The binder covered a patch of exposed strands and neighboring loops on an ImmA/IrrE family metallo-endopeptidase from Xanthomonadaceae, a surface where hydrophobic side chains lay among polar and charged ones. All structures and binding effects described here were computed, not measured.

Target sequence: MDSYRRQQIEAKAQDMLNDAGVLALPINPMEIAKHLDIQVHAKPANSSGASGWLVRQGNDFAIIYATHIESPGFQNFSVAHELGHYCLDGHPEHIFKQSEQHASRGGFGSSDPIEREADYFASCLMMPKSLCKSIINKSGDGMAAVLSLAATCNTSLTAAALRYAEIGHLPTGFYNA

Starting antibody Fv: VH: EVQLQQSGAELVKPGASVKLSCTASGFDINDSDIHWVKQRPEKGLEWIGRISLEYGRTKYDPKFQDKATITADTSSNTAYLQLSSLTSEDTAVYYCAGFYSLDNHYWGQGTTLTVSS VL: DIQMTQSPASLSASVGETVTITCRASGNIYGFLAWYQQKQGKSPQLLVYNSDFNGDGVPSRFSGSGSGTQYSLKINSLQPEDFGSYYCQHFNIFQTTFGGGTKLEIK

In silico complex, binder last:
């Protein structure tokens, strides 16, 4: 994923936060879904292996998240991932071409570009750069910053580590270029 | 304490129309979809359609698209199923149902419709 | 849209026997499947949701299983009150499709 596409995805996540009037951490993706008239439902653990689903019927959408991993941060990230499929250009057309329901697996190891884009969207939505810079600047070292970011944003430690590395490498002058 | 109370049995002539009702208690009809299901004697359950008042939309199974009309009145917390151009094939028990979540399903008691000349 | 094929259409068994009813989906339904019991003259009652979770008050002799496109309801040690009709339902919040049903009769 090139830097231009990353900037587009981050802008989409920021637009979603602005439209919902969300100005503070932690970000609650279930409340954002509610603002968008998207139903959110839990699915108890079973053997499917998926962490989230986006279901469509006409103009109506629902997000289902798996509860077999009992981490609220993981579950929140799963909902944010499906919001990415909802809003990113080309995602609904791709994921619904054969079915009106789409399953997503947890973790950051997908080879599917559409899944990687949704993961990046979820990262940007859950950990907005403008709200997270102060957390990173207050912490004394990288691990302390990652732990603080995960706790404050109510997201997974893996997602926080990846976001910390990304935010820490971007010069301030590039974030709106 | 969620309940769906359906209207009483109907005996109607072929070619007529009928309007069946389903009144919700224990929840606001604006907060849930109401589904309608047909069951002919010795036949299975057939989904007719649903109304979603939150989104202002109805959806029908294609085979009921020209037969059924689903409406609701939020002031009375009631959903309706209108069936037109009745034939003997419309003789069935009609259920309203709420499928609020994967594990929270509730059904009305059913309304028996008999279409006979 | 998803199609559900339920088999068998009818089944005769004796009290104490174990029976299995199956449903096949036309595509992957990810465990978005419920099982209903319907006794004569009554509304359908939820037995199993999310493919393998029993509803409140449902005896453990009922068990659901399956994944992908293939799902089953097993009834161990049949009791007199278990005779009636059984339906699978695919339900993913928006889509609802019932199987054709299985009439379970006493032998």
């Amino acid at each position: 994923m090139d830097s231009y596409r990353r900037q587009q995805i981050e802008a989409k996540a920021q637009d979603m936060l602005n439209d919902a009037g969300v100005l503070a951490l932690p970000i609650n993706p279930m409340e954002i879904a509610k603002h968008l008239d998207i139903q959110v439902h839990a699915k108890p653990a079973n053997s499917s292996g998926a962490s989230g689903w986006l279901v469509r019927q006409g103009n109506d959408f629902a997000i289902i998240y798996a509860t077999h991993i009992e981490s609220p941060g993981f579950q929140n990230f799963s909902v944010a991932h499906e919001l990415g499929h909802y809003c990113l250009d080309g995602h609904p057309e791709h994921i619904f071409k054969q079915s009106e329901q789409h399953a997503s697996r947890g973790g950051f190891g997908s080879s599917d570009p559409i899944e990687r884009e949704a993961d990046y969207f979820a990262s940007c939505l859950m950990m907005p750069k403008s709200l997270c810079k102060s957390i990173i600047n207050k912490s004394g070292d990288g691990m302390a910053a990652v732990l603080s970011l995960a706790a404050t944003c109510n997201t997974s430690l893996t997602a926080a580590a990846l976001r910390y590395a990304e935010i820490g490498h971007l010069p301030t002058g590039f974030y709106n270029a | 304490e969620v309940q769906l109370q359906q209207s009483g049995a109907e005996l109607v002539k072929p070619g007529a129309s009928v309007k069946l009702s389903c009144t919700a208690s224990g929840f606001d009809i604006n907060d849930s979809d109401i589904h309608w299901v047909k069951q002919r004697p010795e036949k299975g359950l057939e989904w007719i359609g649903r109304i979603s008042l939150e989104y202002g939309r109805t959806k029908y199974d294609p085979k009921f698209q020209d037969k059924a009309t689903i409406t609701a009145d939020t002031s009375s917390n009631t959903a309706y199923l209108q069936l037109s151009s009745l034939t003997s094939e419309d003789t069935a028990v009609y259920y309203c149902a709420g499928f609020y979540s994967l594990d929270n399903h509730y059904w009305g008691q059913g309304t028996t419709l008999t279409v006979s000349s | 849209d998803i199609q559900m094929t339920q088999s068998p259409a009818s089944l005769s068994a004796s009290v104490g026997e174990t029976v299995t009813i199956t449903c096949r989906a036309s595509g992957n339904i990810y465990g978005f499947l419920a099982w209903y019991q319907q006794k004569q003259g009554k509304s359908p009652q939820l037995l199993v949701y999310n493919s393998d979770f029993n509803g409140d008050g449902v005896p453990s002799r009922f068990s659901g299983s399956g994944s992908g496109t293939q799902y089953s309801l097993k009834i161990n040690s049949l009791q007199p009150e278990d005779f009636g009709s059984y339906y699978c339902q695919h339900f993913n919040i928006f889509q609802t499709t019932f199987g054709g049903g299985t009439k379970l009769e006493i032998k």

Binder residues carry HC or LC, for heavy or light chain, and unprefixed residues belong to the target. Numbering runs sequentially along each chain.

At the start, LC Y30 and LC F32 lay against W53, while LC I93 and LC F94 covered the strands around V55, A62 and I64. HC L102 rested on K43, and the second HC loop reached D37, Q57 and D60.

## HC D31N

HC D31N, compared with the starting design, produced tighter predicted binding. Neither the aspartate nor the asparagine held a steady contact with the target. The mutation removed a negative charge from the first HC loop, but the contacts did not explain the gain. This mutant became the running best.

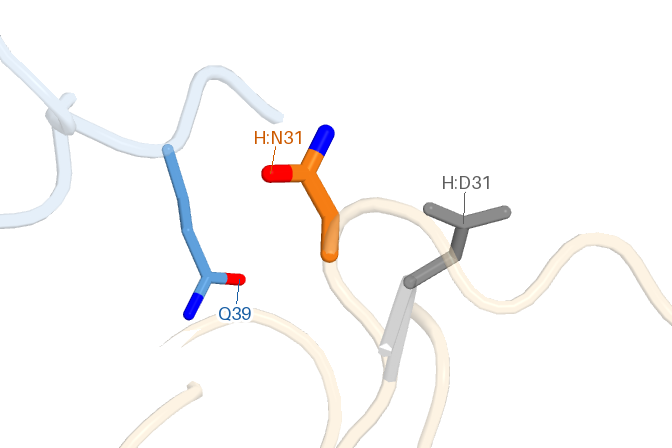
HC D31N near Q39, with the old binder laid onto the new pose; in the close-ups, old side chains are gray, new ones orange and target residues blue. Each close-up shows one of several predicted models, with close polar atoms joined by dashes; some don't hold up in repeat predictions, and the text doesn't count them.

## LC Y30F

With LC Y30F in place, the binder appeared in the model to fall far short of the running best. The tyrosine had packed on W53, Q101 and A103 and made a backbone hydrogen bond to K43. Phenylalanine kept W53 and Q101 but otherwise lay against K43, V55 and I64, and the whole pose shifted.

HC R50 lost its bonds to Q57 and D60, and HC R57 traded its salt bridge with D60 for one with D37. The cost may have come from this wider rearrangement.

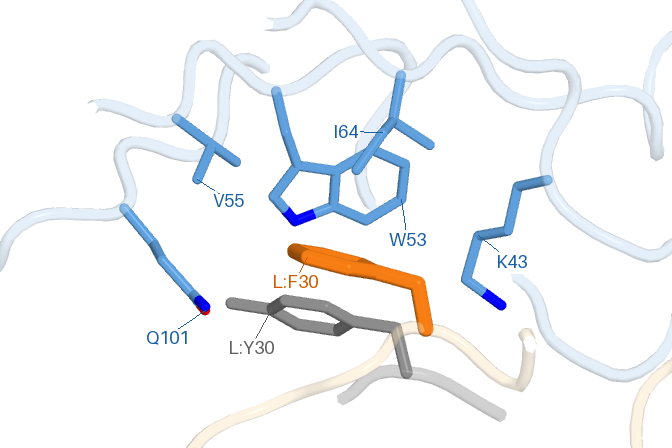
LC Y30F with K43, W53, V55, I64 and Q101, the old binder laid onto the new pose.

## LC F94D

Taken alone, LC F94D was predicted to bind far less tightly than the running best. The phenylalanine, in the third LC loop, had covered V55, Q57, D60, F61 and A62. The mutant could not be placed reliably on the target. Aspartate probably suffered both from lost hydrophobic surface and from bringing a negative charge near D60.

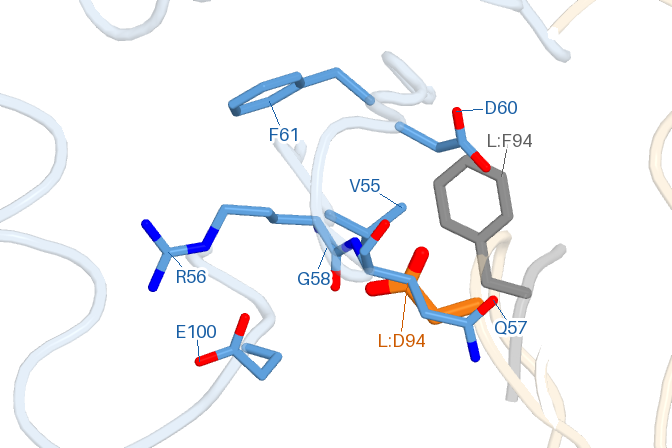
LC F94D laid onto the earlier pose, among V55, R56, Q57, G58, D60, F61 and E100.

## HC Y55F/Y100K/L102F

HC Y55F/Y100K/L102F, set against the running best, gave tighter predicted binding. HC F55 kept the tyrosine's packing on D37 and added Q39, while HC position 100 only grazed H41 before and after. In the third HC loop, HC F102 reached A42 and I64 as well as K43, which the leucine had already touched.

Broader packing plausibly outweighed the hydrogen bonds lost from LC Y30 to K43 and from LC N50 to K43 and the P44 backbone. No single mutation could be credited, and all three were carried forward.

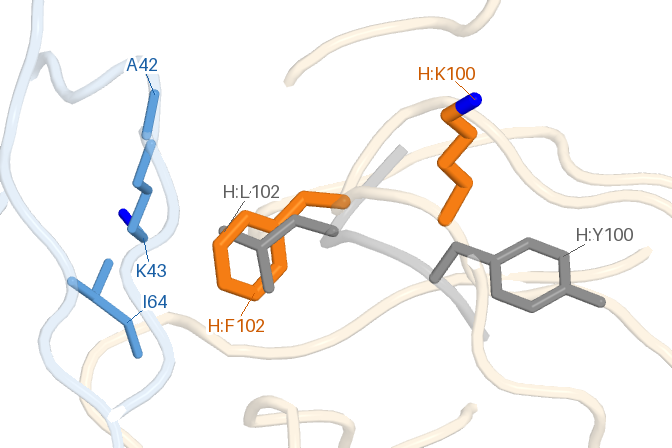
HC L102F and HC Y100K, drawn with A42, K43 and I64.

## LC I29N/N50D/F94Y

Carrying LC I29N/N50D/F94Y, the binder was predicted to trail the running best by a wide margin. LC I29 had brushed Q101, LC N50 had packed on K43, and LC F94 had covered the patch around V55. No dependable pose emerged. All three mutations added polarity or charge, but their effects could not be separated.

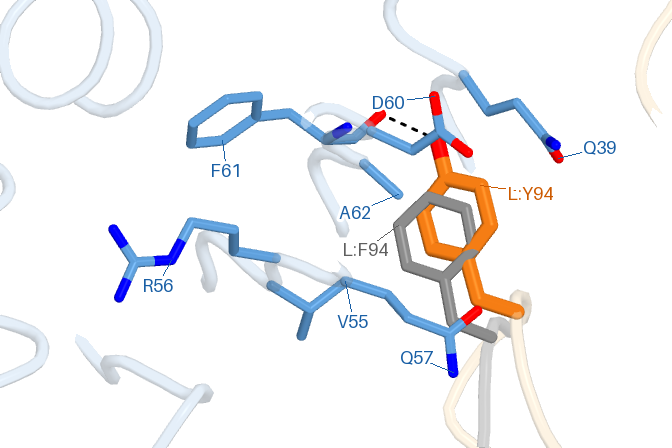
LC F94Y with Q39, V55, R56, Q57, D60, F61 and A62.

## LC I29Q

On its own, LC I29Q was expected to bind less tightly than the running best. Both side chains only skimmed Q101, and LC F32 gained packing on that residue, so the contacts offered no clear cause. The isoleucine may have helped support the first LC loop from within.

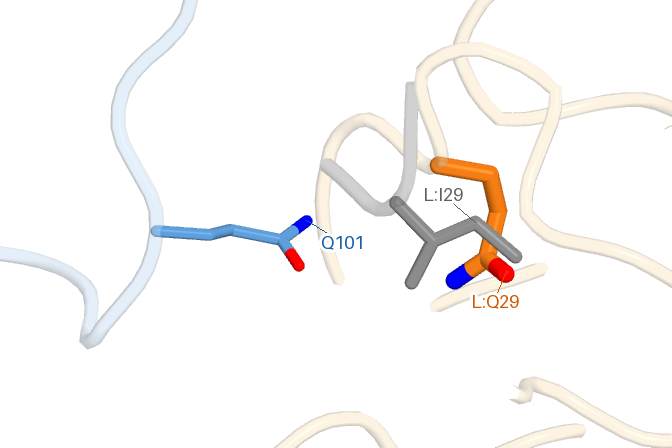
LC I29Q beside Q101.

## HC F102S with LC Y30F/N50L

HC F102S with LC Y30F/N50L produced much looser predicted binding than the running best, and the mutant's position on the target was uncertain. Serine removed the ring that had covered A42, K43 and I64, while leucine replaced another neighbor of K43. LC Y30F had already scored poorly alone, so the other mutations could not be judged individually.

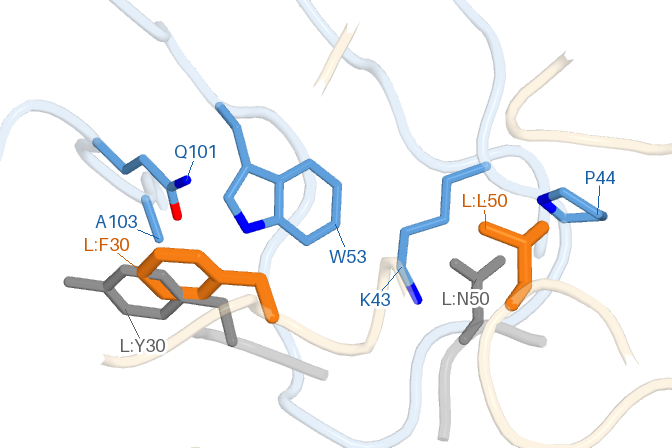
LC Y30F and LC N50L with K43, P44, W53, Q101 and A103.

## LC Y30K/D52A/N92M

With LC Y30K/D52A/N92M, the modelled binder greatly underperformed the running best. LC Y30 had packed on W53, Q101 and A103, LC D52 had hydrogen-bonded to N46, and LC N92 had done so to Q101. No reliable pose showed what replaced these contacts. Alanine and methionine are poorly equipped for such bonds, which may have contributed.

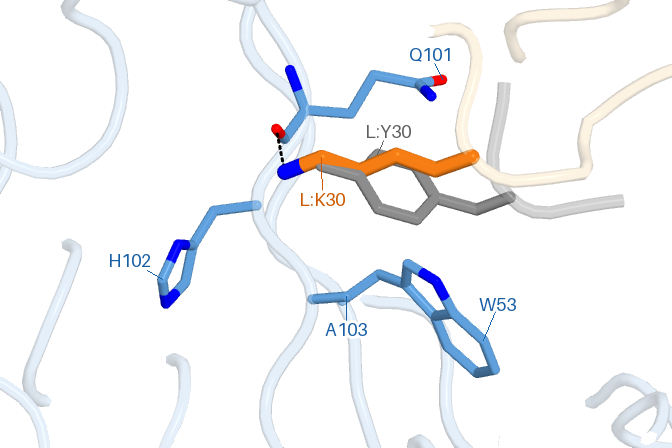
LC Y30K with W53, Q101, H102 and A103.

## HC F55N/F102M with LC D52Y

The mutant combining HC F55N/F102M with LC D52Y was predicted to bind far more weakly than the running best. HC N55 no longer packed on D37 and Q39, and LC Y52 lost the hydrogen bond to N46. HC M102 left K43 and barely reached A42 and I64. Contact thinned at every mutated site, so the blame may have been shared.

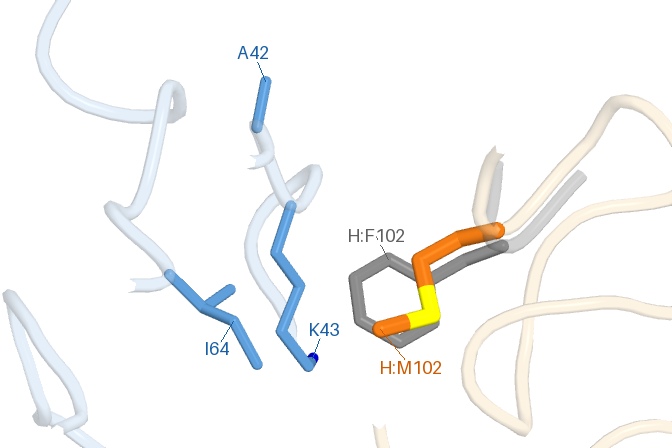
HC F102M with A42, K43 and I64.

## LC F94H

LC F94H, compared with the running best, gave much looser computed binding. The phenylalanine's packing from V55 to A62 gave way to a complex that could not be modelled with confidence. Histidine kept a flat ring but introduced polar nitrogens, suggesting that hydrophobicity mattered more here than ring shape.

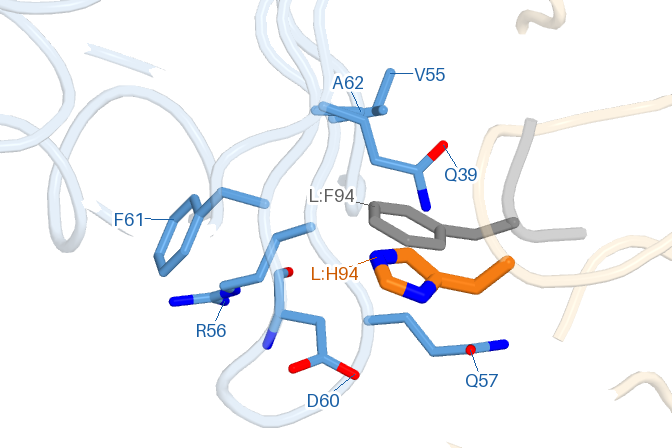
LC F94H laid onto the earlier pose, among Q39, V55, R56, Q57, D60, F61 and A62.

## LC I93L

With LC I93L, the binder appeared in the prediction to fall well below the running best. Isoleucine had packed on H41, A62 and I64, and leucine kept H41 and I64 but lost A62. Packing of HC R57 on D60 and of HC F102 on A42 also disappeared. Leucine has the same size but branches farther from the backbone, so this site seemed to depend on exact shape.

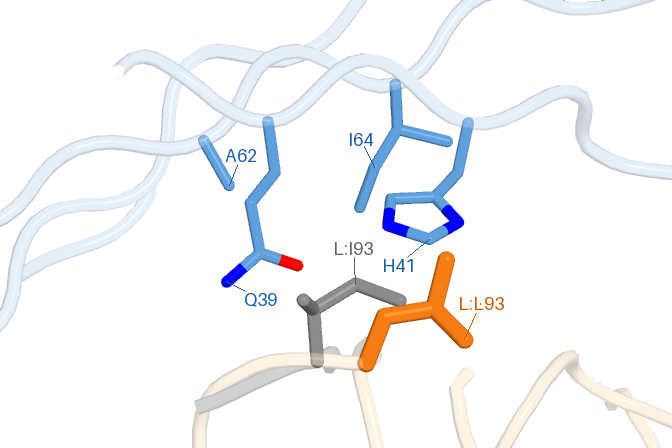
LC I93L with Q39, H41, A62 and I64.

## HC F55L with LC N50S/F94E

Together, HC F55L and LC N50S/F94E were expected to bind far less tightly than the running best. The original residues had packed on D37 and Q39, on K43, and on the V55 patch, respectively, and the mutant had no trustworthy pose. Glutamate near D60 echoed the earlier aspartate and was a likely, though unproven, cause.

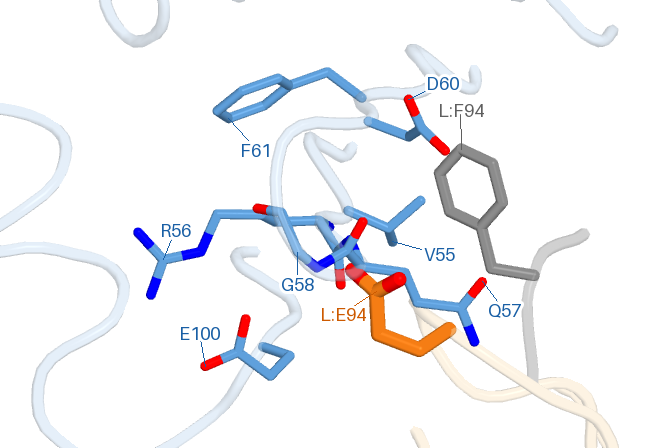
LC F94E laid onto the earlier pose, among V55, R56, Q57, G58, D60, F61 and E100.

## LC Y30L

LC Y30L produced predicted binding about equivalent to that of the running best. Leucine gave up W53, kept Q101 and A103, and added H102. LC F32 gained packing on Q101, while HC R50 lost its hydrogen bond to Q57.

Neither the ring nor the hydroxyl therefore seemed essential, and the earlier phenylalanine had perhaps suffered by favoring a different pose. The running best kept its tyrosine.

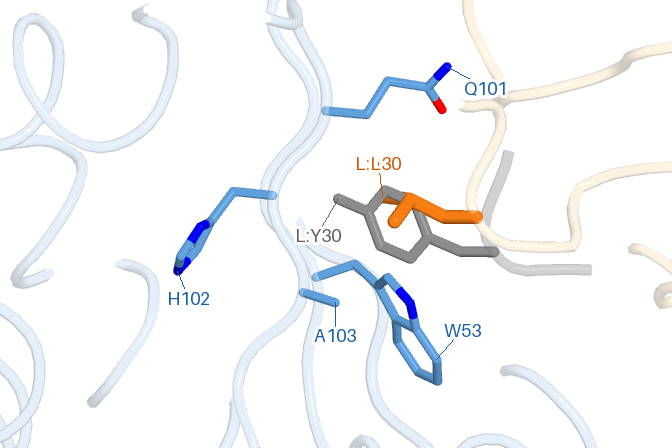
LC Y30L with W53, Q101, H102 and A103.

## HC R57G/F102N with LC Y30F

With HC R57G/F102N and LC Y30F in place, the binder was predicted to lag far behind the running best, and its pose was unresolved. Glycine removed the side chain that had formed a salt bridge with D60, and asparagine replaced the ring on A42, K43 and I64. Either could have hurt, but LC Y30F again confounded the comparison.

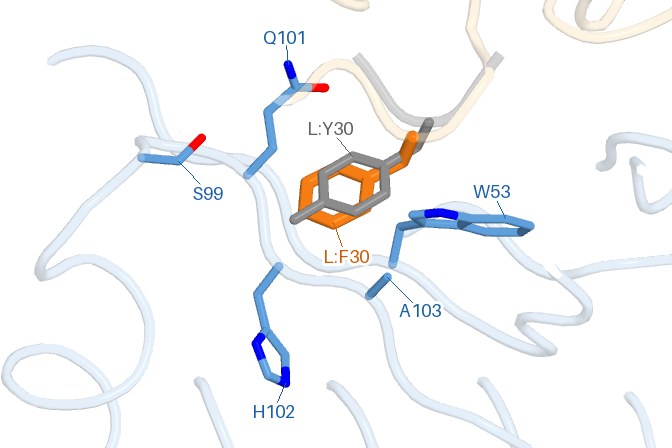
LC Y30F with W53, S99, Q101, H102 and A103.

## LC N92S

Taken alone, LC N92S was computed to bind far less tightly than the running best. The asparagine had hydrogen-bonded to Q101, whereas serine only grazed V55. New contacts from LC Y49 and LC N50 to P44 did not compensate. Serine was polar but probably too short to reach Q101.

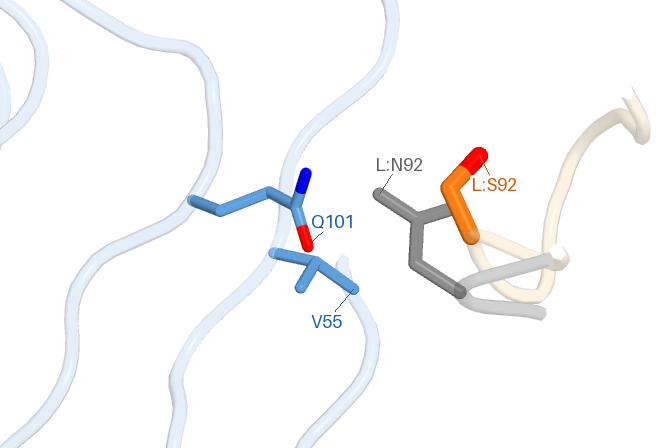
LC N92S with V55 and Q101.

## LC F53K

LC F53K left predicted binding about level with the running best. The phenylalanine, in the second LC loop, had packed on P44 and N46, while lysine just brushed A45. That packing apparently contributed little, and the mutation was not carried forward.

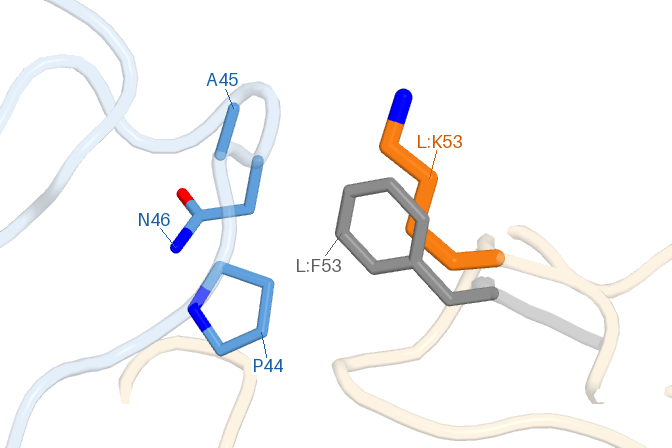
LC F53K with P44, A45 and N46.

## LC F94L

With LC F94L, the modelled binder outbound the running best by a large margin. Leucine retained V55, Q57, D60, F61 and A62 and added R56. Its neighbors also gained packing, LC I93 on Q39 and LC Q95 on Q57. A smaller side chain that was still hydrophobic probably let the loop settle closer to the strands. This mutant became the running best.

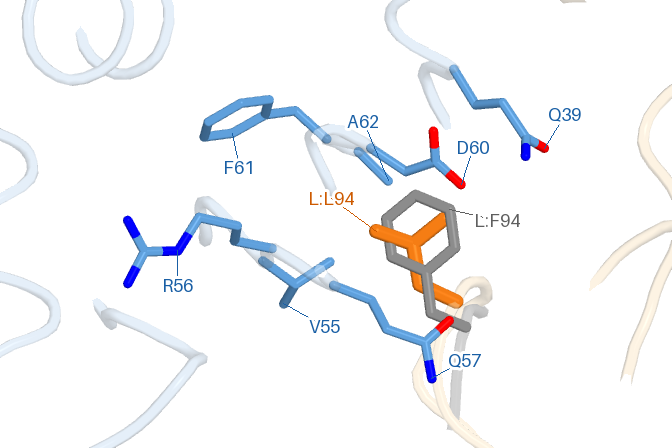
LC F94L with Q39, V55, R56, Q57, D60, F61 and A62.

## What the predictions favored

The best design overall combined HC D31N/Y55F/Y100K/L102F with LC F94L. It had a confidently modelled interface and was predicted to bind far more tightly than the start.

Final sequence: VH: EVQLQQSGAELVKPGASVKLSCTASGFDINNSDIHWVKQRPEKGLEWIGRISLEFGRTKYDPKFQDKATITADTSSNTAYLQLSSLTSEDTAVYYCAGFKSFDNHYWGQGTTLTVSS VL: DIQMTQSPASLSASVGETVTITCRASGNIYGFLAWYQQKQGKSPQLLVYNSDFNGDGVPSRFSGSGSGTQYSLKINSLQPEDFGSYYCQHFNILQTTFGGGTKLEIK

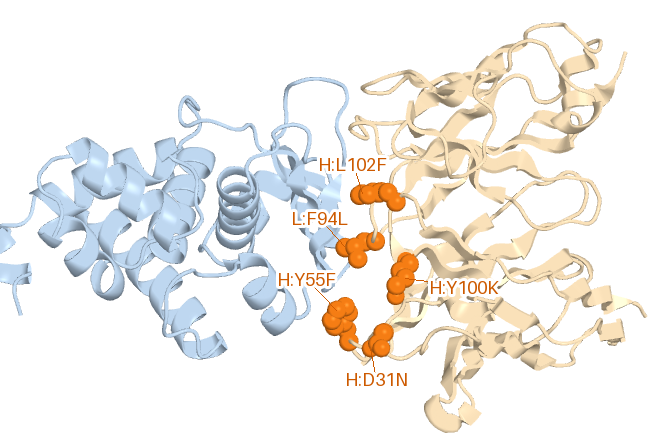
The final complex, with the target pale blue, the binder pale orange and side chains that differ from the start as orange spheres.

The predictions placed the clearest demands on the third LC loop. They favored a compact hydrophobic side chain, leucine, at LC 94 against V55 and A62, and isoleucine at LC 93 against H41, A62 and I64. At LC 92 they favored asparagine, long enough to hydrogen-bond to Q101.

Around this core, the best design had phenylalanines at HC 55 and HC 102, arginines at HC 50 and HC 57 paired with D60, and LC D52 bonded to N46, although none of these was tested alone. Neutral asparagine was preferred to aspartate at HC 31. LC 30 accepted tyrosine or leucine, and LC 53 phenylalanine or lysine.

The predictions argued against polar or acidic residues at LC 94, leucine at LC 93, serine at LC 92, phenylalanine at LC 30 and, less strongly, glutamine at LC 29.